Student: The target is a bacterial DUF6398 domain-containing protein: MTSLPECSPPPPVAKKAAPKKKSAAGSTAGDVKAVLKAIVQMTDAFCQDHLNDEYALLCRNLAATLARKRPSPLLRGRLETWACGIIRTIGWVNFLDDSSQEPHLKLPFIDRAFDVAESTGQGKSKLIRDMLKIGTFDPKWTLPSRMDRNPRVWMLSVNGFIIDIRHAPRQLQEEAFEKGLIPYIPADRGDDSEKEE

The starting antibody Fv is: VH: QVQLQQSGPRLVRPSQTLSLTCAISGDSVTSGGSYWSWIRQSPSRGLEWLGRTYGRDSEYNEYAVSVKSRITVNPDTSRNQFTLQLNSVTPEDTALYYCARTRSPAGGNAFDYWGQGTLVTVSS VL: QSALTQPASVSGSPGQSITISCTGTSSDIGSYNDVTWYQQHPDKAPKVLLYYVSIRPSGVSSRFSGSKSGNTASLTISGLQAEDQADYHCSSRAKNKGFVFGGGTKLTVL

The predicted pose of the binder on its target:
Amino acid sequence: MTSLPECSPPPPVAKKAAPKKKSAAGSTAGDVKAVLKAIVQMTDAFCQDHLNDEYALLCRNLAATLARKRPSPLLRGRLETWACGIIRTIGWVNFLDDSSQEPHLKLPFIDRAFDVAESTGQGKSKLIRDMLKIGTFDPKWTLPSRMDRNPRVWMLSVNGFIIDIRHAPRQLQEEAFEKGLIPYIPADRGDDSEKEE
Amino acid sequence: QVQLQQSGPRLVRPSQTLSLTCAISGDSVTSGGSYWSWIRQSPSRGLEWLGRTYGRDSEYNEYAVSVKSRITVNPDTSRNQFTLQLNSVTPEDTALYYCARTRSPAGGNAFDYWGQGTLVTVSS
Amino acid sequence: QSALTQPASVSGSPGQSITISCTGTSSDIGSYNDVTWYQQHPDKAPKVLLYYVSIRPSGVSSRFSGSKSGNTASLTISGLQAEDQADYHCSSRAKNKGFVFGGGTKLTVL
């Protein structure tokens, strides 16, 4: 029994604030930058093969938005799962799974391309939508080519009434545009008369 | 471990159809994200991609413009293989033929596994 | 025009660095960062050295590095060794053409 009590672990060393040289912000920013680049490489490749440049750009913007969060959620989990969830989210907003759309893809197709289980891809997309409060017809995540058919862009409250600004007099459209409420002045285009919601 | 094993004739006469088969082990021809290509190599043209199948969904099959009118690439799920059919061959089709896989997007569009190669001569 | 242009040959001495260029049109190589480099020894199938311009697969020496600027991708081999003597090919995912390859570069180690 004469074994001596073993040395206890050294007492905790009082840590001064993390040294400025290892700046968590700088190191974290570098890690996020590398992760963002890797995710974008994958979303670009998928969009080139199966979608188009509009999808690729929105996927990049969504990835960048997630990368800018503090702390960035992109630092945890598999990069393939994030890439899958990002594409699913942009697809969900733009009705990619609707067979009448161009382009059209079933959402589980995306999961398989990334070696991600369908439930995992679906869950990651929902996580992203909840995190960023992304709903259907979200104008920020709508493809430019679908913007004119997006009711959330054009249905405005004017003097207490909900109107479709696309059918309002030009002066009112100009005022809405100058206030940043619509992305362009419909009367200048003259090419979209869709009234559906 | 993924392996690709090629089979098919080494001599084909002009105007006939060149048919080659690539048997897959270590992966499935219908695996999601896996694309199965035929590539040929000759001294005069170097490496030339001919076409590919996405074995899960043939809508995503793709063919090189230079051979599009003459080529078909098909999966065979029951034998876990895929085939090349190149119609109306000429001596210009003489080459070393490879089958190869890409994993996209996770593996980039890199051909990561190649068959052993089949030297096909088109001659009367 | 649809093919990627590589120098036909390059040479270097053991320990030196060399760079192989791969140039094409915007539609053939410039649109995405989706360039792959292959090494091919005689009577062997090509092997991937780099994909996505600069990512090395597991087991590929850090002596191989890649970059891309505009329509030109570059493969750099540092610390040349005798075993590096081989043919080198670039390829790209090309808009509306599937895949395009360079003509190949024969590297001789002197």

Where do they meet?

Tutor: On a mostly helical patch. All structures and binding effects here are predictions, not measurements, and may be mistaken. Numbering is sequential along each chain; antibody residues carry HC (heavy) or LC (light), and unprefixed residues are the target's.

HC P105 sits against hydrophobic M42, F46, A113 and F114, while HC tyrosines cover H50, L105 and F109. Nearby, Q48 and the acidic D49, D53 and D115 offer polar partners.

Student: Does HC R103→S/HC S104→A do anything to binding at all?

Tutor: Yes, it greatly weakens predicted binding. The swaps remove HC R103's salt bridge to D115 and HC S104's hydrogen bond to D49, and no reliable pose emerges. Either loss could be responsible.

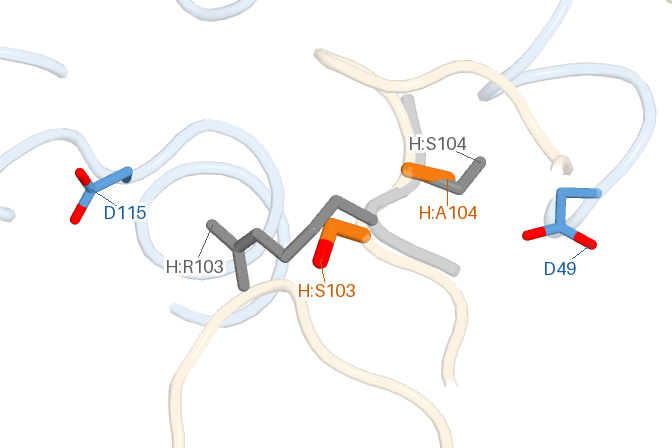
HC R103→S/HC S104→A near D49 and D115, with old side chains gray, new ones orange and target residues blue. Only one of the repeated predictions is pictured each time, with dashes for its possible hydrogen bonds; the text goes by what most predictions agree on, which may be fewer bonds.

Student: What does HC R103→L/LC I55→L do to the strength of the complex?

Tutor: It weakens the modelled complex sharply, leaving the pose uncertain. Leucine cannot pair with the charge on D115. LC I55 only grazes Q41, so the arginine is the likelier loss.

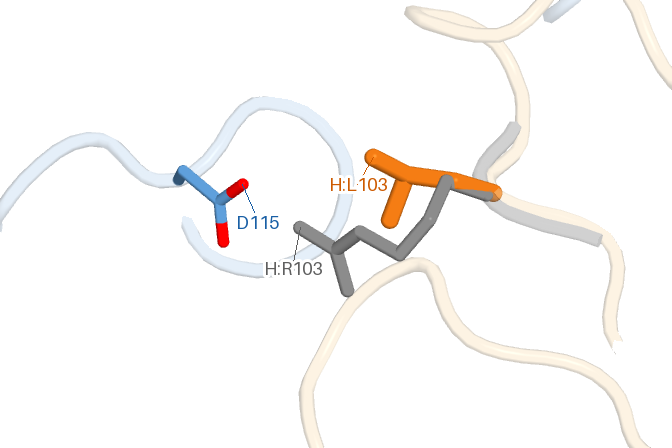
HC R103→L near D115, overlaid on the incumbent's pose.

Student: Is binding lower or higher after HC P105→A/LC D34→L?

Tutor: Much lower, by prediction. Alanine lacks the rigid ring that meets the hydrophobic cluster, and leucine puts a nonpolar group beside Q48. Both might hurt, but the new contacts cannot be placed.

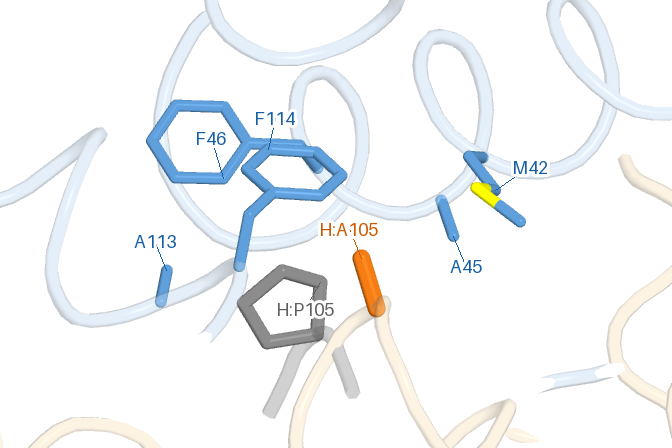
HC P105→A with M42, A45, F46, A113 and F114.

Student: Is HC Y60→F/HC R103→E bad news for binding?

Tutor: Yes, predicted binding suffers badly, with no dependable pose. Phenylalanine retains the ring that lies against H50, L105 and F109, so I suspect the glutamate, which could repel D115.

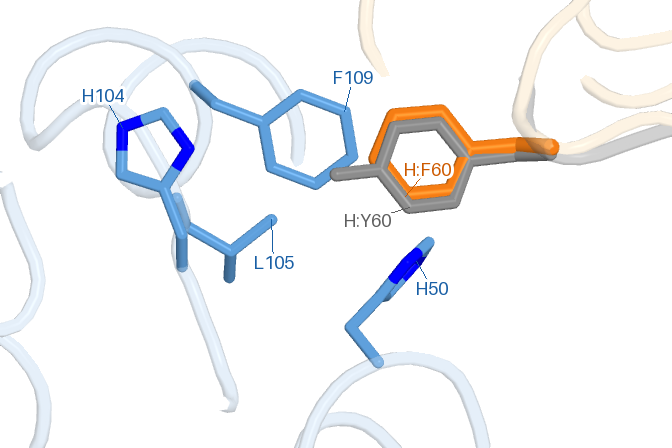
HC Y60→F near H50, H104, L105 and F109, overlaid on the incumbent's pose.

Student: Summarise the binding consequence of HC G33→F/LC R93→H.

Tutor: Greatly reduced computed binding, and an unsettled pose. Phenylalanine may crowd R112 and A113, which the glycine just brushes. Histidine, shorter and mostly neutral, probably cannot replace LC R93's salt bridge to D49 and contact with Q48.

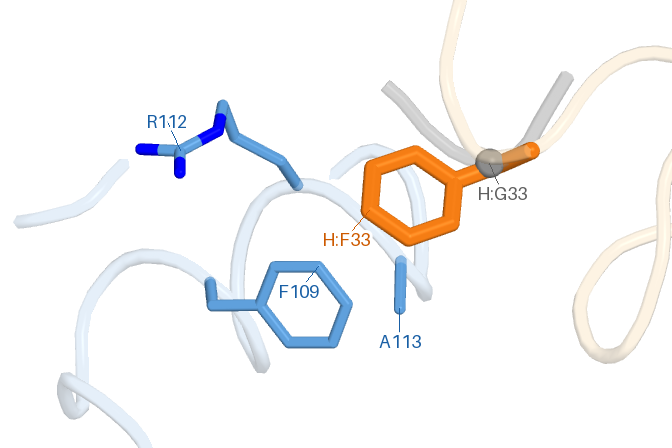
HC G33→F with F109, R112 and A113.

Student: Does HC Y60→I/HC R103→N affect binding at all?

Tutor: Yes, it is expected to weaken it severely. This candidate gives up both the ring against H50 and F109 and the charge facing D115, and finds no convincing fit. The starting design remains the incumbent.

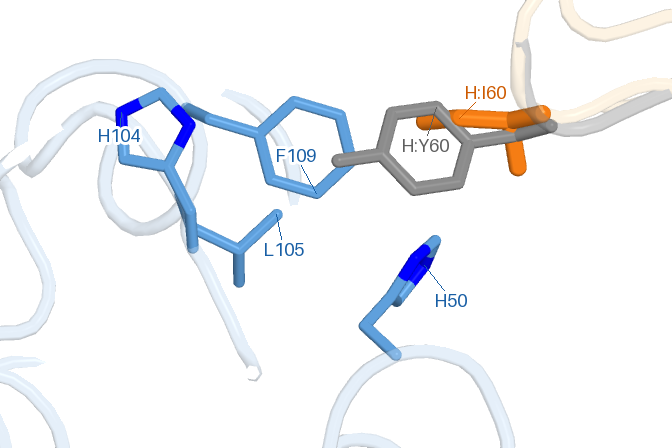
HC Y60→I near H50, H104, L105 and F109, overlaid on the incumbent's pose.

Student: What does LC N33→D/LC D34→Q do to the complex?

Tutor: It strengthens the predicted complex greatly and becomes the incumbent. Where aspartate only skims Q48, LC Q34 hydrogen-bonds to it and rests against A45. LC position 33, previously without a steady partner, now grazes K37 and Q41. Glutamine's longer, neutral side chain plausibly suits this acidic helix, though neither swap is tested alone.

Elsewhere, HC N109 gains a hydrogen bond to D49, and LC Y52 one to Q41's backbone. However, HC E62 nears the like-charged D49, and HC P105 loses touch with F46.

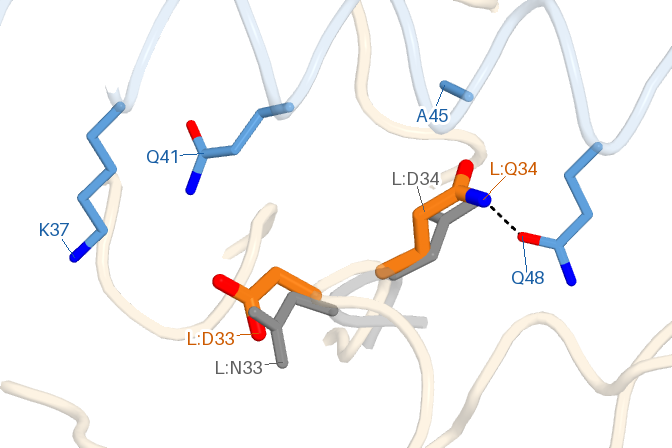
LC N33→D/LC D34→Q with K37, Q41, A45 and Q48.

Student: Is binding lower or higher after HC Y54→R/HC R56→G?

Tutor: Lower, in the model. HC R54 still meets H50 and F109, and glycine ends a like-charge encounter with R112. But the antibody shifts and HC Y60 leaves H50 and F109, which may outweigh new hydrogen bonds to the target's backbone.

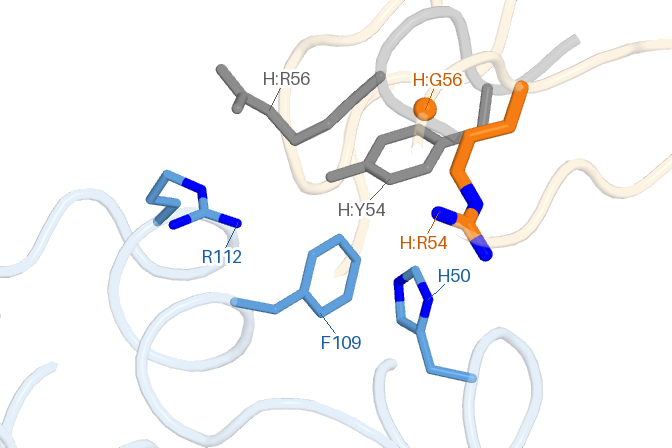
HC Y54→R/HC R56→G with H50, F109 and R112.

Student: Frankly, is HC Y60→N/LC A94→D bad news?

Tutor: Yes, computed binding suffers. Asparagine drops the tyrosine's contacts with H50, L105 and F109, and aspartate loses alanine's faint touch on Q48. As the pose moves, LC Y32 also lets go of D44 and D53, so the cost seems spread across both chains.

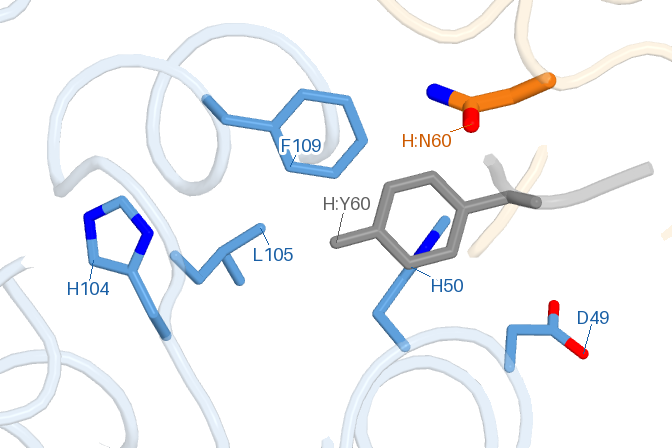
HC Y60→N with D49, H50, H104, L105 and F109.

Student: Sum up the effect of HC Y54→L/HC R56→Y.

Tutor: Essentially unaltered predicted binding, so the incumbent stays. Leucine keeps F109 but loses H50. The new tyrosine lies against F109 and R112 without arginine's repulsion, and HC T30's backbone hydrogen-bonds to R112. Gains and losses may cancel.

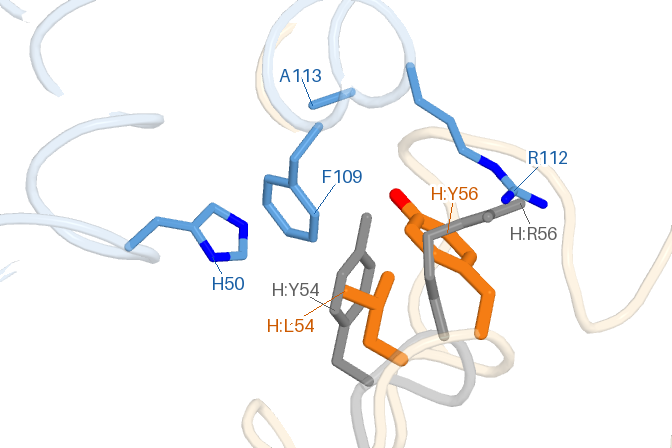
HC Y54→L/HC R56→Y with H50, F109, R112 and A113.

Student: Does HC Y35→W/LC R93→S do anything to binding?

Tutor: Yes, it weakens modelled binding drastically, leaving no trustworthy pose. Tryptophan replaces a tyrosine that hydrogen-bonds to H50, while serine lacks the reach and charge for LC R93's salt bridge to D49. This pair alone cannot separate their effects.

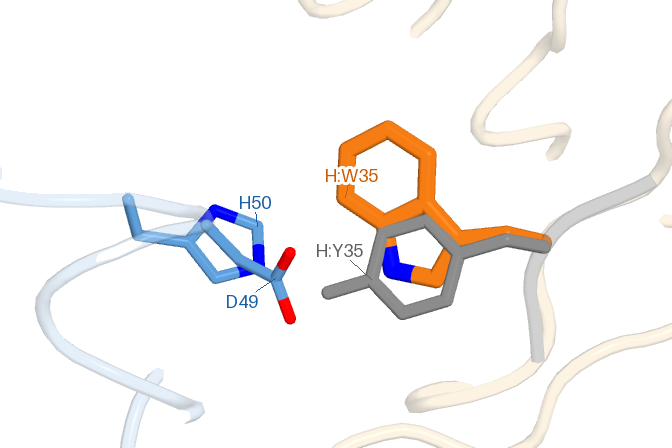
HC Y35→W near D49 and H50, overlaid on the incumbent's pose.

Student: What does HC Y60→G/LC Q34→S do to the complex's strength?

Tutor: It is predicted to weaken it greatly. Glycine offers no side chain to H50, L105 or F109. Serine, probably too short, loses A45 and the hydrogen bond to Q48. The antibody moves, and HC Y54 leaves H50 too.

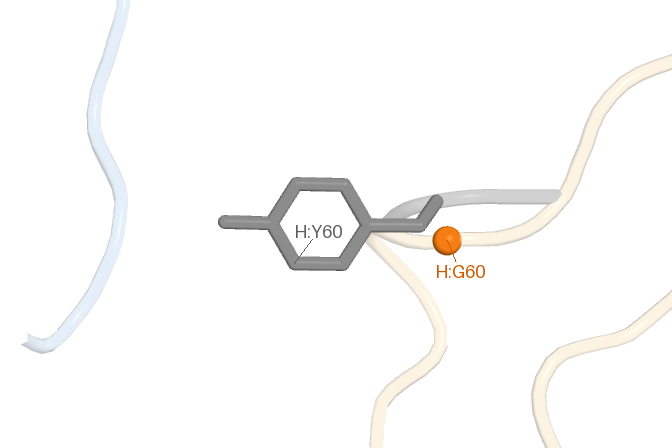
HC Y60→G, with the incumbent overlaid on the new pose.

Student: Is binding lower or higher after HC R56→T/HC Y60→M?

Tutor: Neither; predicted binding is essentially the same, and the incumbent stands. In a shifted pose, methionine keeps only F109 of the tyrosine's partners, while threonine disengages from R112. Less repulsion there, and between HC E62 and D49, may offset the lost packing.

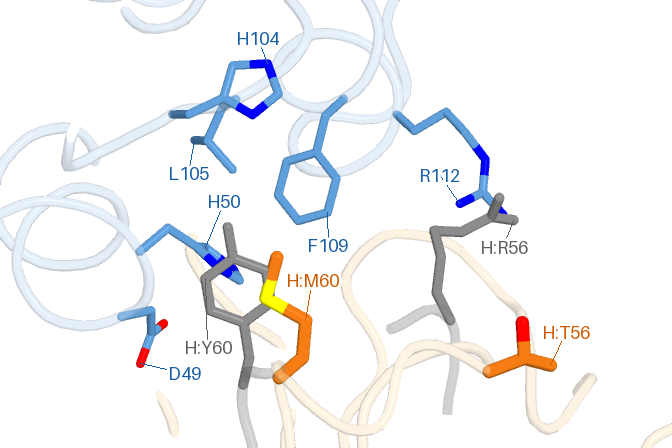
HC R56→T/HC Y60→M with H50, L105, F109 and R112.

Student: Is HC Y35→W/LC A94→L bad news for binding?

Tutor: No, good news: predicted binding rises, and this candidate becomes the incumbent. Tryptophan gives up the hydrogen bond to H50 but spreads its larger ring across D49 and H50. Where alanine only brushes Q48, LC L94 hydrogen-bonds to it through its backbone, so leucine's side chain may act indirectly. LC D33 settles against Q41, though LC K95 loses its salt bridge to D53.

Since tryptophan is tolerated here, LC R93→S probably explains the earlier pair's result.

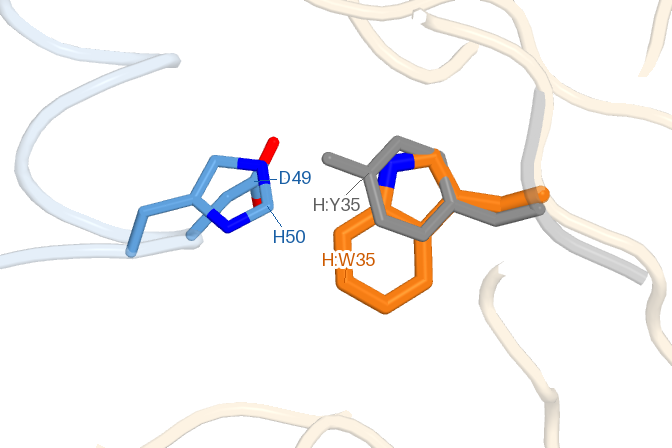
HC Y35→W with D49 and H50.

Student: Summarise the consequence of HC S104→D/LC R93→G.

Tutor: Sharply reduced computed binding, with no credible pose. Both original residues hold D49, by hydrogen bond and salt bridge respectively. Removing a positive charge and adding a negative one there probably turns attraction into repulsion.

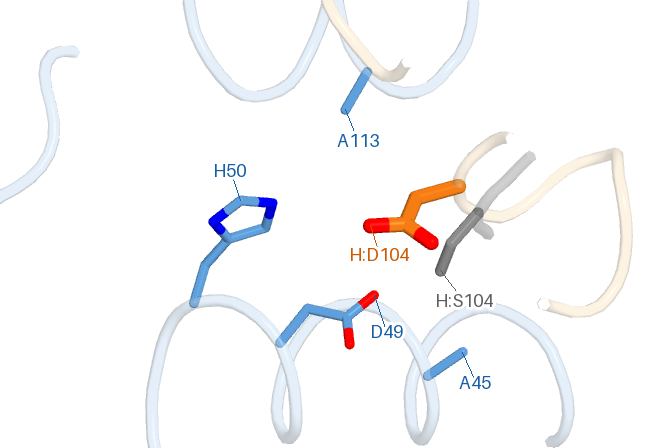
HC S104→D near A45, D49, H50 and A113, overlaid on the incumbent's pose.

Student: Does HC G32→F/HC Y54→K change binding at all?

Tutor: Yes, it weakens predicted binding. Phenylalanine turns glycine's glancing contact into packing against F109, R112 and A113, while lysine hydrogen-bonds to H50 but abandons F109. The antibody repositions, pulling HC W35 off H50 and HC Y60 off H50 and F109. That lost aromatic cover may outweigh the gains.

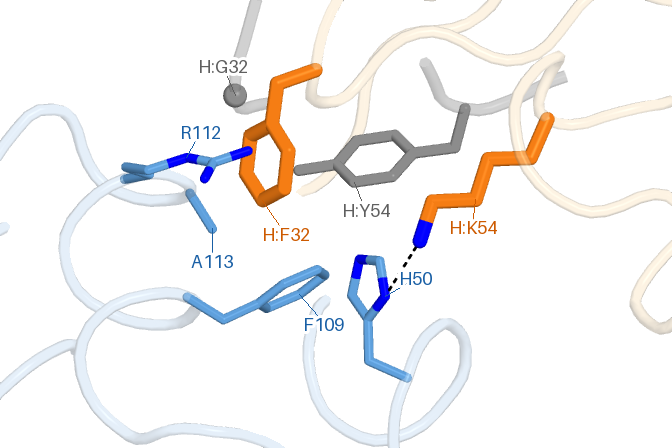
HC G32→F/HC Y54→K with H50, F109, R112 and A113.

Student: What does LC Y32→G/LC K95→N do to the complex?

Tutor: It weakens the modelled complex severely. Glycine loses the tyrosine's packing against D44 and Q48 and its hydrogen bond to D53. LC K95's backbone hydrogen bond to Q48 fades to a light touch. Losing the ring plausibly costs more.

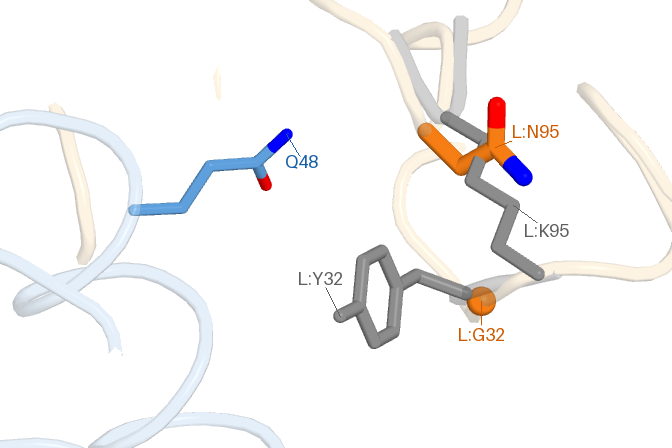
LC Y32→G/LC K95→N near Q48, with the incumbent overlaid on the new pose.

Student: Which design comes out best?

Tutor: The one carrying HC Y35→W/LC N33→D/LC D34→Q/LC A94→L, predicted to bind far better than the start, with a confidently modelled interface: VH: QVQLQQSGPRLVRPSQTLSLTCAISGDSVTSGGSWWSWIRQSPSRGLEWLGRTYGRDSEYNEYAVSVKSRITVNPDTSRNQFTLQLNSVTPEDTALYYCARTRSPAGGNAFDYWGQGTLVTVSS VL: QSALTQPASVSGSPGQSITISCTGTSSDIGSYDQVTWYQQHPDKAPKVLLYYVSIRPSGVSSRFSGSKSGNTASLTISGLQAEDQADYHCSSRLKNKGFVFGGGTKLTVL

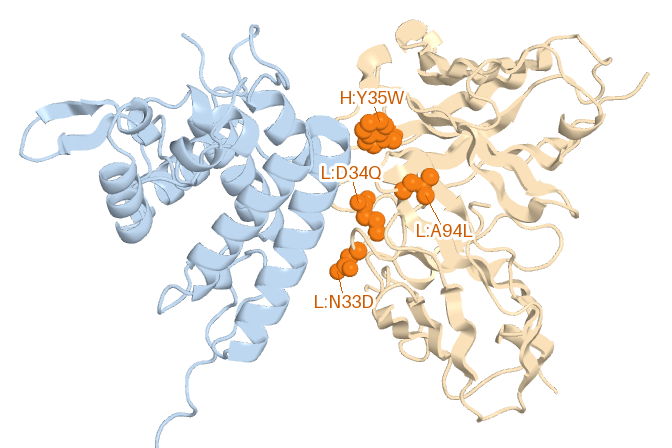
The final complex, target pale blue and binder pale orange, with side chains that differ from the start as orange spheres.

Student: So what does this target want from a binder?

Tutor: The swaps come in pairs, so individual roles are inferred. The predictions favor positive charges and hydrogen-bond donors around D49: HC R52, LC R93, HC S104 and HC N109. Around Q48 they favor LC Q34's long amide, LC Y32's ring and backbone hydrogen bonds from LC L94 and LC K95. They also favor aromatic cover over H50 and F109, from HC W35, HC Y54 and HC Y60, with HC P105 against the hydrophobic cluster.

Leucine at HC 54 or methionine at HC 60 seems tolerable when HC R56 is also replaced. The predictions disfavor positive charge at HC 54, small residues at HC 60 or LC 32, acid at HC 104, and losing LC R93. Every candidate replacing HC R103 also fares far worse, so they favor keeping it, although its salt bridge to D115 is not among the final contacts.